Substitutions in an antibody Fv against a Burkholderiales OmpA family protein

The target is an OmpA family protein from Burkholderiales: MVRALKPPPVRSRGLGRSLMVERAQIDLTVEFDFDSARLRPESLPLLDRLASAMKSDGLKGLRFRIEGHTDAVGSPDYNMKLSNRRAQSVGDFLGVQGVDQARLESVGKGASEPIVPADPLAAANRRVRIVTIE

The starting Fv, numbered sequentially along each chain: VH: QVQLVESGGGVVQPGRSLRLSCAASGFTFSDSSMHWVRQAPGKGLEWVAIIWADGGTTYYADSVKGRFTISRDNSKNTLHLQMNSLRAEDTAIYYCARDNRPLEGYGGPEFIDVWGQGTTVTVSS VL: QSVLTQPPSVSEAPRQRVTISCSGSSSNYRVREINWYQQFPGKAPKLLIYYDDERASGVSDRFSGSKSGTSASLAISGLQSEDEAYYYCAAELFAFGPWVFGGGTKLTVL

Modelled complex:
Amino acid sequence: MVRALKPPPVRSRGLGRSLMVERAQIDLTVEFDFDSARLRPESLPLLDRLASAMKSDGLKGLRFRIEGHTDAVGSPDYNMKLSNRRAQSVGDFLGVQGVDQARLESVGKGASEPIVPADPLAAANRRVRIVTIE
Amino acid sequence: QVQLVESGGGVVQPGRSLRLSCAASGFTFSDSSMHWVRQAPGKGLEWVAIIWADGGTTYYADSVKGRFTISRDNSKNTLHLQMNSLRAEDTAIYYCARDNRPLEGYGGPEFIDVWGQGTTVTVSS
Amino acid sequence: QSVLTQPPSVSEAPRQRVTISCSGSSSNYRVREINWYQQFPGKAPKLLIYYDDERASGVSDRFSGSKSGTSASLAISGLQSEDEAYYYCAAELFAFGPWVFGGGTKLTVL
């Protein structure tokens, strides 16, 4: 987790408007109750490890975006709302585990950014993405 | 009409066990998570336990963890609370409560919407 | 210590307006949507407000809820003697499905 979320080194290139640094991120299979933002207990050990990583010397001081992602089943509006609430549940759990909420930004993406674009209905699209920001 | 009817309360000595039941009617029981909430005499409401709709996931308040077991039988529309190693501080009215799913299209969290009338448990020597 | 803090009691004259506060600790997690319950002595609680400000079916429009940041309020206008009861705020702890209730507020109508 720490290595995957650590920003890559800034490359020595021209003085472009922004350094084109690939953002550090990971995709996690976080399980929720059916049609709910309630975290299943099977996912809590994974999120405990994520919280520990975020508090570690390698990642402390960094900020993260928590993105909720769904498959394409259901309406876009419903999927956006569900994904947003699921991202918030993950952020809230990390806060309970001692991660400063000011370091976390929770957003829903619905089905708009599939990890398997060729199959928008694939279960792999149902995921939580953690992205290092700044 | 949604109804929740608790039973199984009574007077028991400390260290003994008691099993509460809650009969549900008027809704699809298997679609709802269910709670137990208690209220000691003259005190406020205290959440005790939740069981999810599928019966596989449970959580407990620290005050009862390891002593109480929440369970459900979706074929009989019943919720149960097995209370072991009862203590004087477990004396309370115990309420069965339904957990409602978010309104269609709203995306909000679940909330307790329906309560039973409660069953009284008294733990005394 | 309670996650949701309510005053132990409030009182007001008939026909007046009263508010009951509910404040959450935000240092380790966000307080989610607040629900409000009315309880008369010897009776089961009854849902008044869900999702911070949505009135449950059959609840008088004299009852209203609001939330700003980590603080929520239940307002009761046009106070009547039958409003004398205990009022509880409650919320789910998002990570687990467990619930928390405020300590309750006794409303006395003078």

All structures and effects on binding described here are computed predictions, not laboratory measurements.

The first variant is heavy-chain R101→I + G108→D. R101 forms a salt bridge with target D35 and hydrogen-bonds to the backbone of target F34, while G108 grazes target R85. Per the model, the pair probably impairs recognition, so the starting design remains the parent sequence, the best so far and the basis of the next variant. No reliable bound structure emerges; losing the arginine's polar contacts is a plausible cause, but either substitution could be responsible.

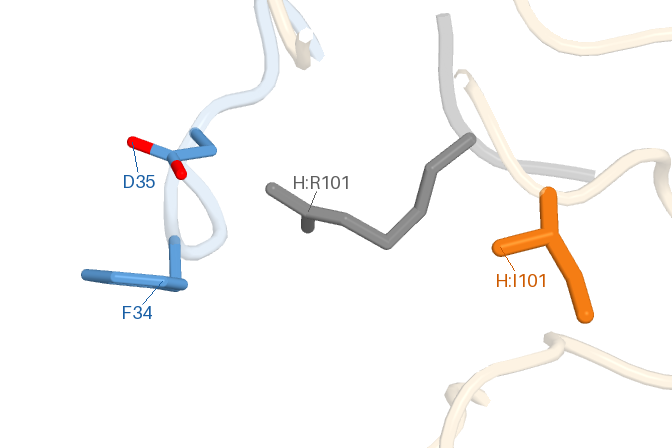
Heavy-chain R101→I, with the old side chain gray, the new one orange, and target F34 and D35 blue. Each close-up shows one of several predicted models, with close polar atoms joined by dashes; the text counts only contacts that most of the models share.

Next comes heavy-chain A53→K + light-chain R30→H. A53 has no steady contact; R30 pairs with target D92 and bonds to the backbone of target Q88. Predicted affinity turns out higher, and both substitutions are kept. K53 forms a salt bridge with target D33 and a hydrogen bond to the target F34 backbone, while H30 rests against D92 and bonds to target Q101. Either set of new contacts could explain the gain.

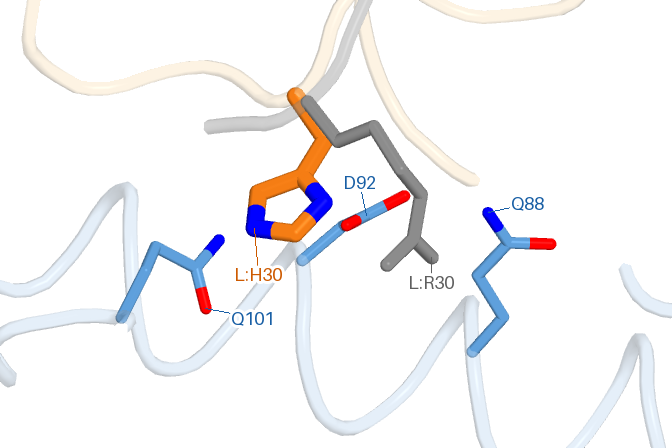
Light-chain R30→H with target Q88, D92 and Q101.

In heavy-chain P109→V + light-chain P98→T, the first proline lies against target R85 and the second has no lasting contact. The computed result is a gain over the parent sequence, and both are carried forward. V109 still meets R85, T98 finds no partner, and heavy-chain E110 loses a salt bridge to target R38. These contacts do not explain the gain.

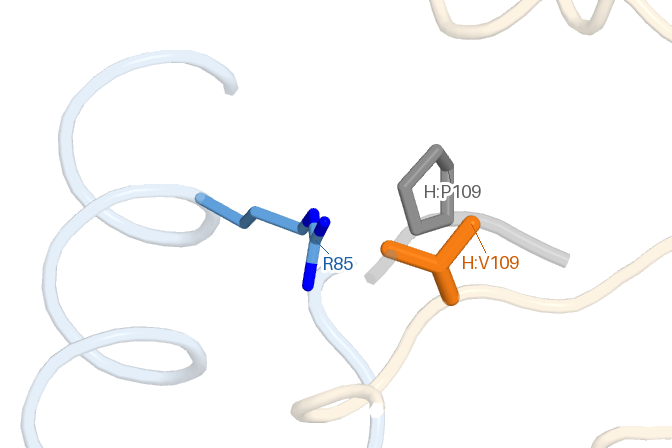
Heavy-chain P109→V with target R85.

Heavy-chain T57→S + light-chain F96→G alters a threonine touching target P41 and a ring touching target L44 and F93. Modelled affinity probably sinks below that of the parent sequence. S57 still reaches P41, but G96 only brushes target R38 and L39. Lost hydrophobic packing is a likely cost, though the serine may contribute.

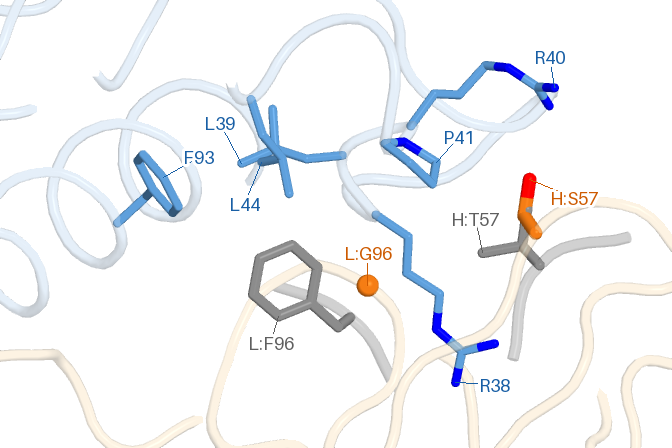
Light-chain F96→G + heavy-chain T57→S with target P41, L44 and F93.

Heavy-chain T57→G changes the contact with target P41 on its own. The prediction flags a possible affinity loss, so threonine stays. Glycine makes no steady contact, which suggests that this small patch of packing matters.

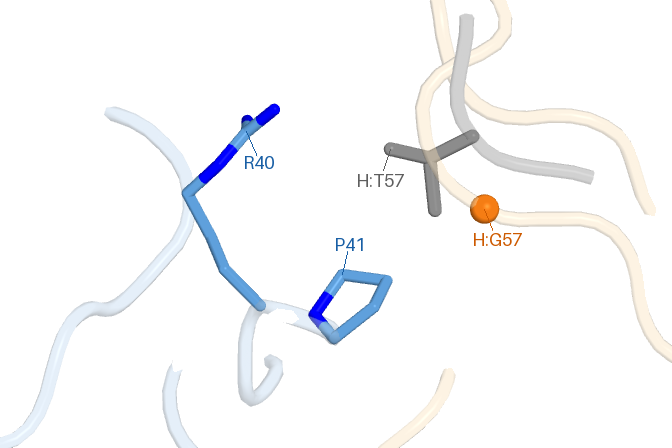
Heavy-chain T57→G with target R40 and P41.

Consider heavy-chain D54→S + light-chain A95→S. D54 pairs with target R40 but sits near the like charge of target D33; A95 touches target L39 and S89 and shares a backbone hydrogen bond with L39. Per the model, recognition probably stays as it was, and neither is adopted. S54 hydrogen-bonds to D33, and S95 keeps the alanine's contacts. Relief of repulsion may offset the lost salt bridge.

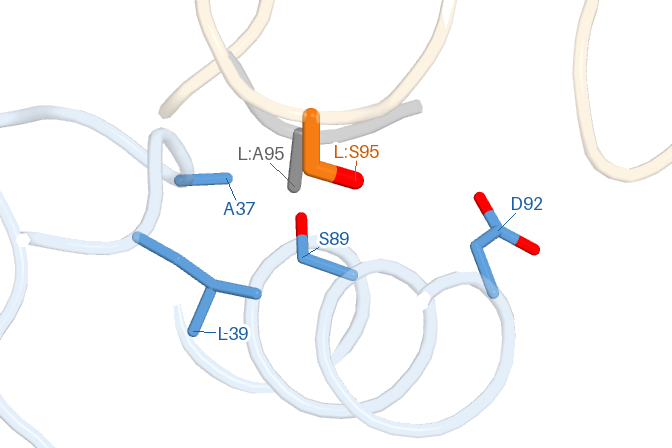
Light-chain A95→S with target L39 and S89.

In heavy-chain I50→Q + G107→W, the isoleucine grazes target R38 and the glycine skirts the target helix at Y78, K81, L82 and R85. Predicted affinity turns out much lower, and the pair is dropped. The complex cannot be placed reliably. Tryptophan may crowd the helix, or glutamine may disturb the surroundings of R38.

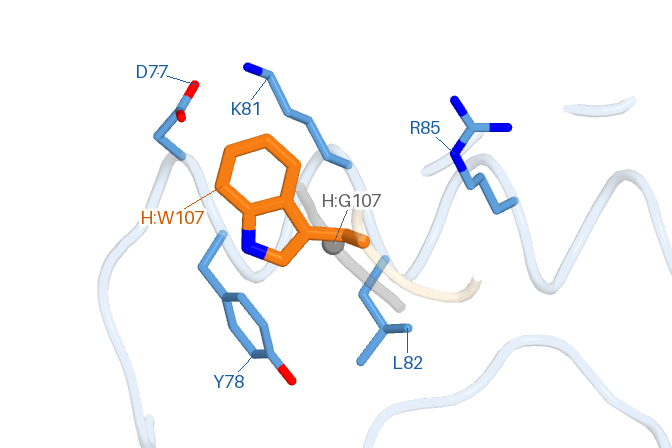
Heavy-chain G107→W with target Y78, K81, L82 and R85.

Light-chain N28→Y + R32→K replaces an asparagine lightly touching target V96 and an arginine hydrogen-bonded to target S89. The computed result is rough parity, and the parent sequence stands. Y28 has no steady contact and K32 only brushes S89, so the lost hydrogen bond seems to count for little.

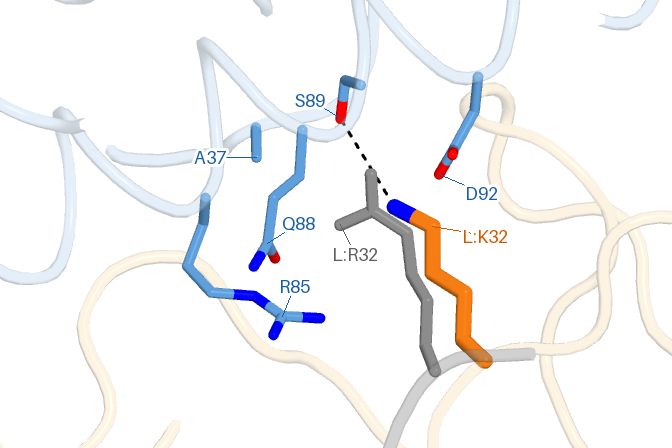
Light-chain R32→K with target R85, Q88, S89 and D92.

Now take heavy-chain Y106→K + E110→G. Y106 just reaches target R85, while E110 bonds to target S36 and lies against target R38. Modelled affinity probably sinks far below that of the parent sequence. With no dependable structure, causes are tentative: glycine deletes an acid beside R38, and lysine may bring positive charge near R85.

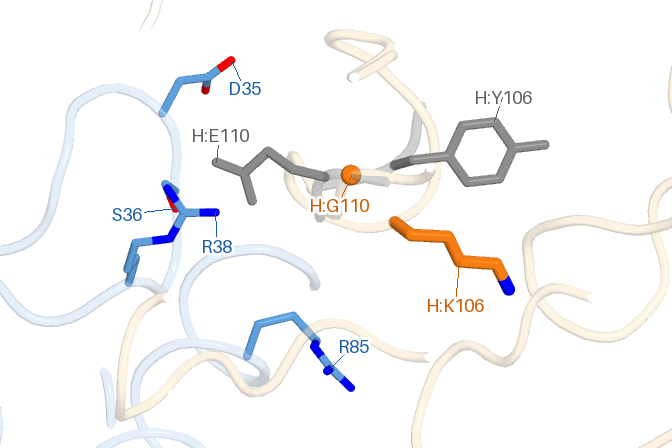
Heavy-chain Y106→K + E110→G with target S36, R38 and R85.

Heavy-chain D54→Q + light-chain A95→R revisits the aspartate near target D33 and R40 and the alanine on target L39 and S89. The prediction flags this as possibly neutral, and neither is kept. Q54 rests on target F34. R95 retains the backbone bond to L39 and adds a hydrogen bond to target Q88, but approaches the positive target R85. Gains and costs may cancel.

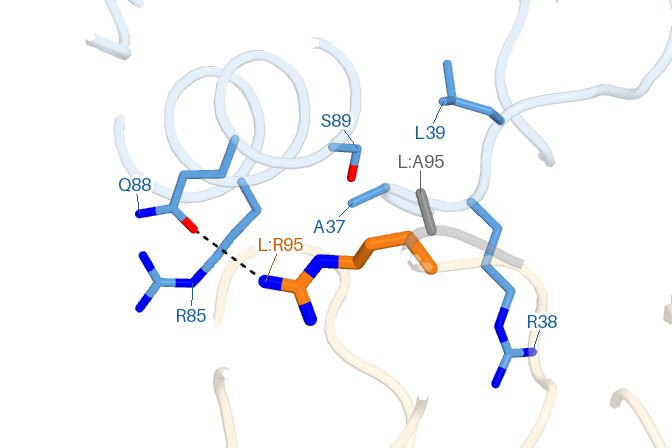
Light-chain A95→R with target L39, R85, Q88 and S89.

In heavy-chain G107→Q + light-chain F94→Y, the glycine skirts the target helix near Y78 and the phenylalanine touches target V96. Per the model, recognition is probably unaffected, and the parent sequence stays. Q107 settles against Y78 and Y94 keeps V96. Position 107 evidently has room for a flexible side chain, and tyrosine preserves the ring at 94.

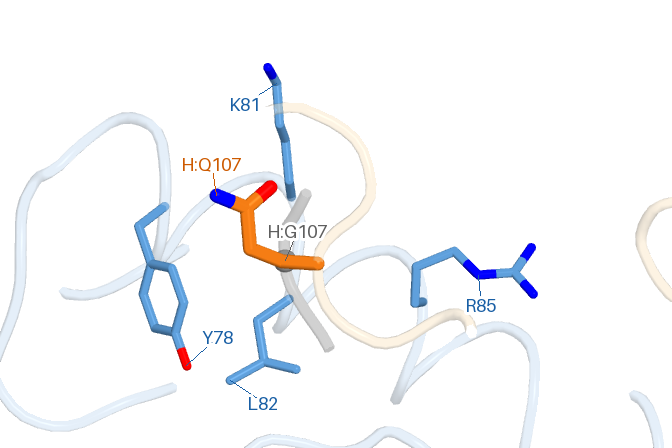
Heavy-chain G107→Q with target Y78, K81, L82 and R85.

Heavy-chain D99→S + light-chain F94→M changes a salt-bridge partner of target R38 and the ring on target V96. Predicted affinity turns out much lower, and both are discarded. The Fv shifts on the target: S99 has no steady contact, M94 lies against target A37 and R38, and heavy-chain W52 leaves target L39. Losing an anchoring charge could explain this, although the methionine may share the blame.

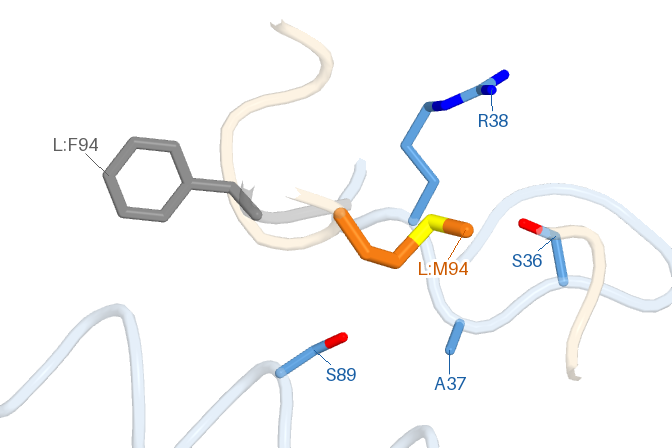
Light-chain F94→M with target A37 and R38, the old binder overlaid on the new pose.

Light-chain F96→L replaces the ring touching target L44 and F93. The computed result is a gain, and leucine joins the parent sequence. L96 keeps L44 but gives up F93. Elsewhere, light-chain Y29 meets target V96, light-chain R32 moves from target S89 to Q88, and heavy-chain E110 regains its salt bridge to target R38. That bridge also returns in losing variants, so a likelier reason is that a smaller hydrophobic side chain lets neighbouring loops settle.

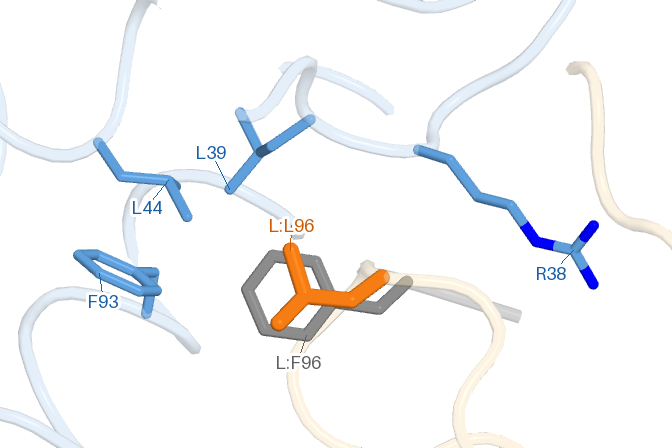
Light-chain F96→L with target L44 and F93.

Heavy-chain T57→S now appears alone, at the contact with target P41. Modelled affinity probably falls below that of the parent sequence, which is retained. Serine only grazes target R40 and P41. Together with the glycine result, this suggests that threonine's methyl group supplies useful packing against the proline ring.

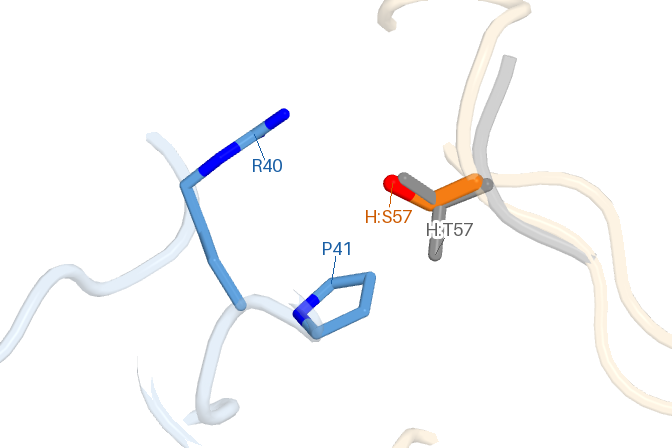
Heavy-chain T57→S with target R40 and P41.

Heavy-chain E104→Y + light-chain E92→Q replaces one glutamate touching target Y78 and another paired with target R38. The prediction flags a possible affinity loss, and the pair is set aside. Y104 has no steady contact, Q92 scarcely reaches R38, and light-chain L96 leaves target L44. Glutamine has glutamate's size without its charge, so the missing salt bridge is a reasonable suspect.

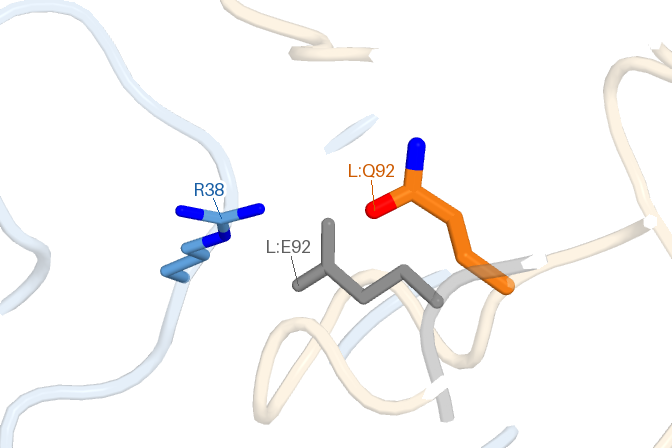
Light-chain E92→Q with target R38.

Light-chain E92→V changes that partner of target R38 by itself. Per the model, it probably impairs recognition severely, so glutamate stays. Valine makes only glancing contact with R38. Both replacements at this position remove the charge, which supports the inference that the arginine needs an acid here.

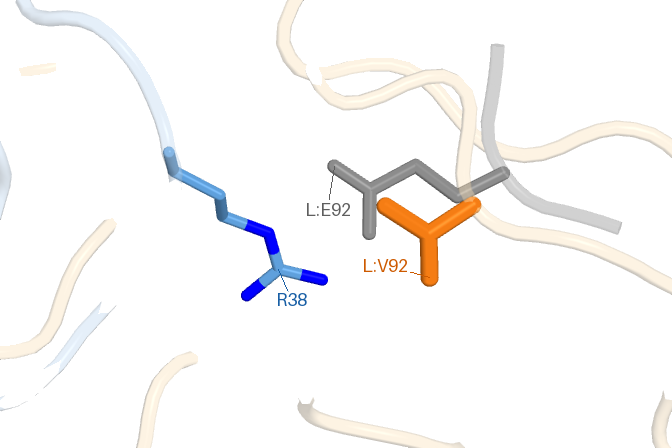
Light-chain E92→V with target R38.

The best design carries heavy-chain A53→K + P109→V and light-chain R30→H + F96→L + P98→T, and is predicted to bind far better than the start: VH: QVQLVESGGGVVQPGRSLRLSCAASGFTFSDSSMHWVRQAPGKGLEWVAIIWKDGGTTYYADSVKGRFTISRDNSKNTLHLQMNSLRAEDTAIYYCARDNRPLEGYGGVEFIDVWGQGTTVTVSS VL: QSVLTQPPSVSEAPRQRVTISCSGSSSNYHVREINWYQQFPGKAPKLLIYYDDERASGVSDRFSGSKSGTSASLAISGLQSEDEAYYYCAAELFALGTWVFGGGTKLTVL

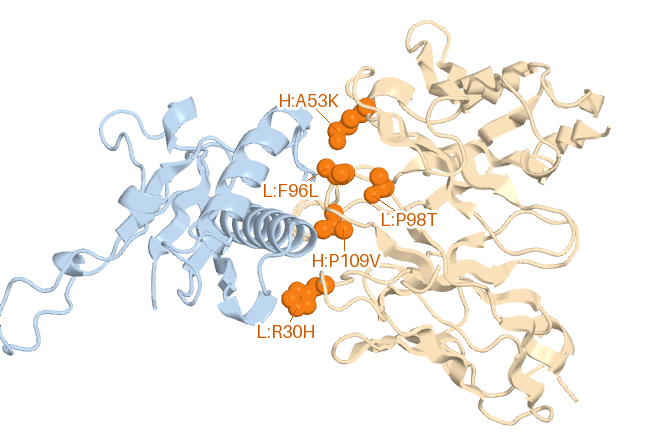
The final complex, with the target pale blue, the binder pale orange, and side chains that differ from the start as orange spheres.

The predictions favor a binder that surrounds target R38 with acids: light-chain E92, which has the most direct evidence, and heavy-chain D99 and E110. Along the same target loop, the favored design lays the aromatic heavy-chain W52 across target R38 to P41, pairs the positive heavy-chain K53 with target D33, and bonds the backbone of light-chain A95 to target L39.

The predictions also favor modest nonpolar contacts, with threonine at heavy-chain 57 against target P41 and leucine at light-chain 96 against target L44. Heavy-chain 54 and light-chain 28, 32 and 95 appear tolerant of the substitutions tried, and light-chain 94 accepts phenylalanine or tyrosine against target V96. The main things to avoid are neutralizing the acids around R38 and trimming heavy-chain T57. On the weaker evidence of paired substitutions, the predictions also disfavor isoleucine at heavy-chain 101, tryptophan at heavy-chain 107 and glycine at light-chain 96.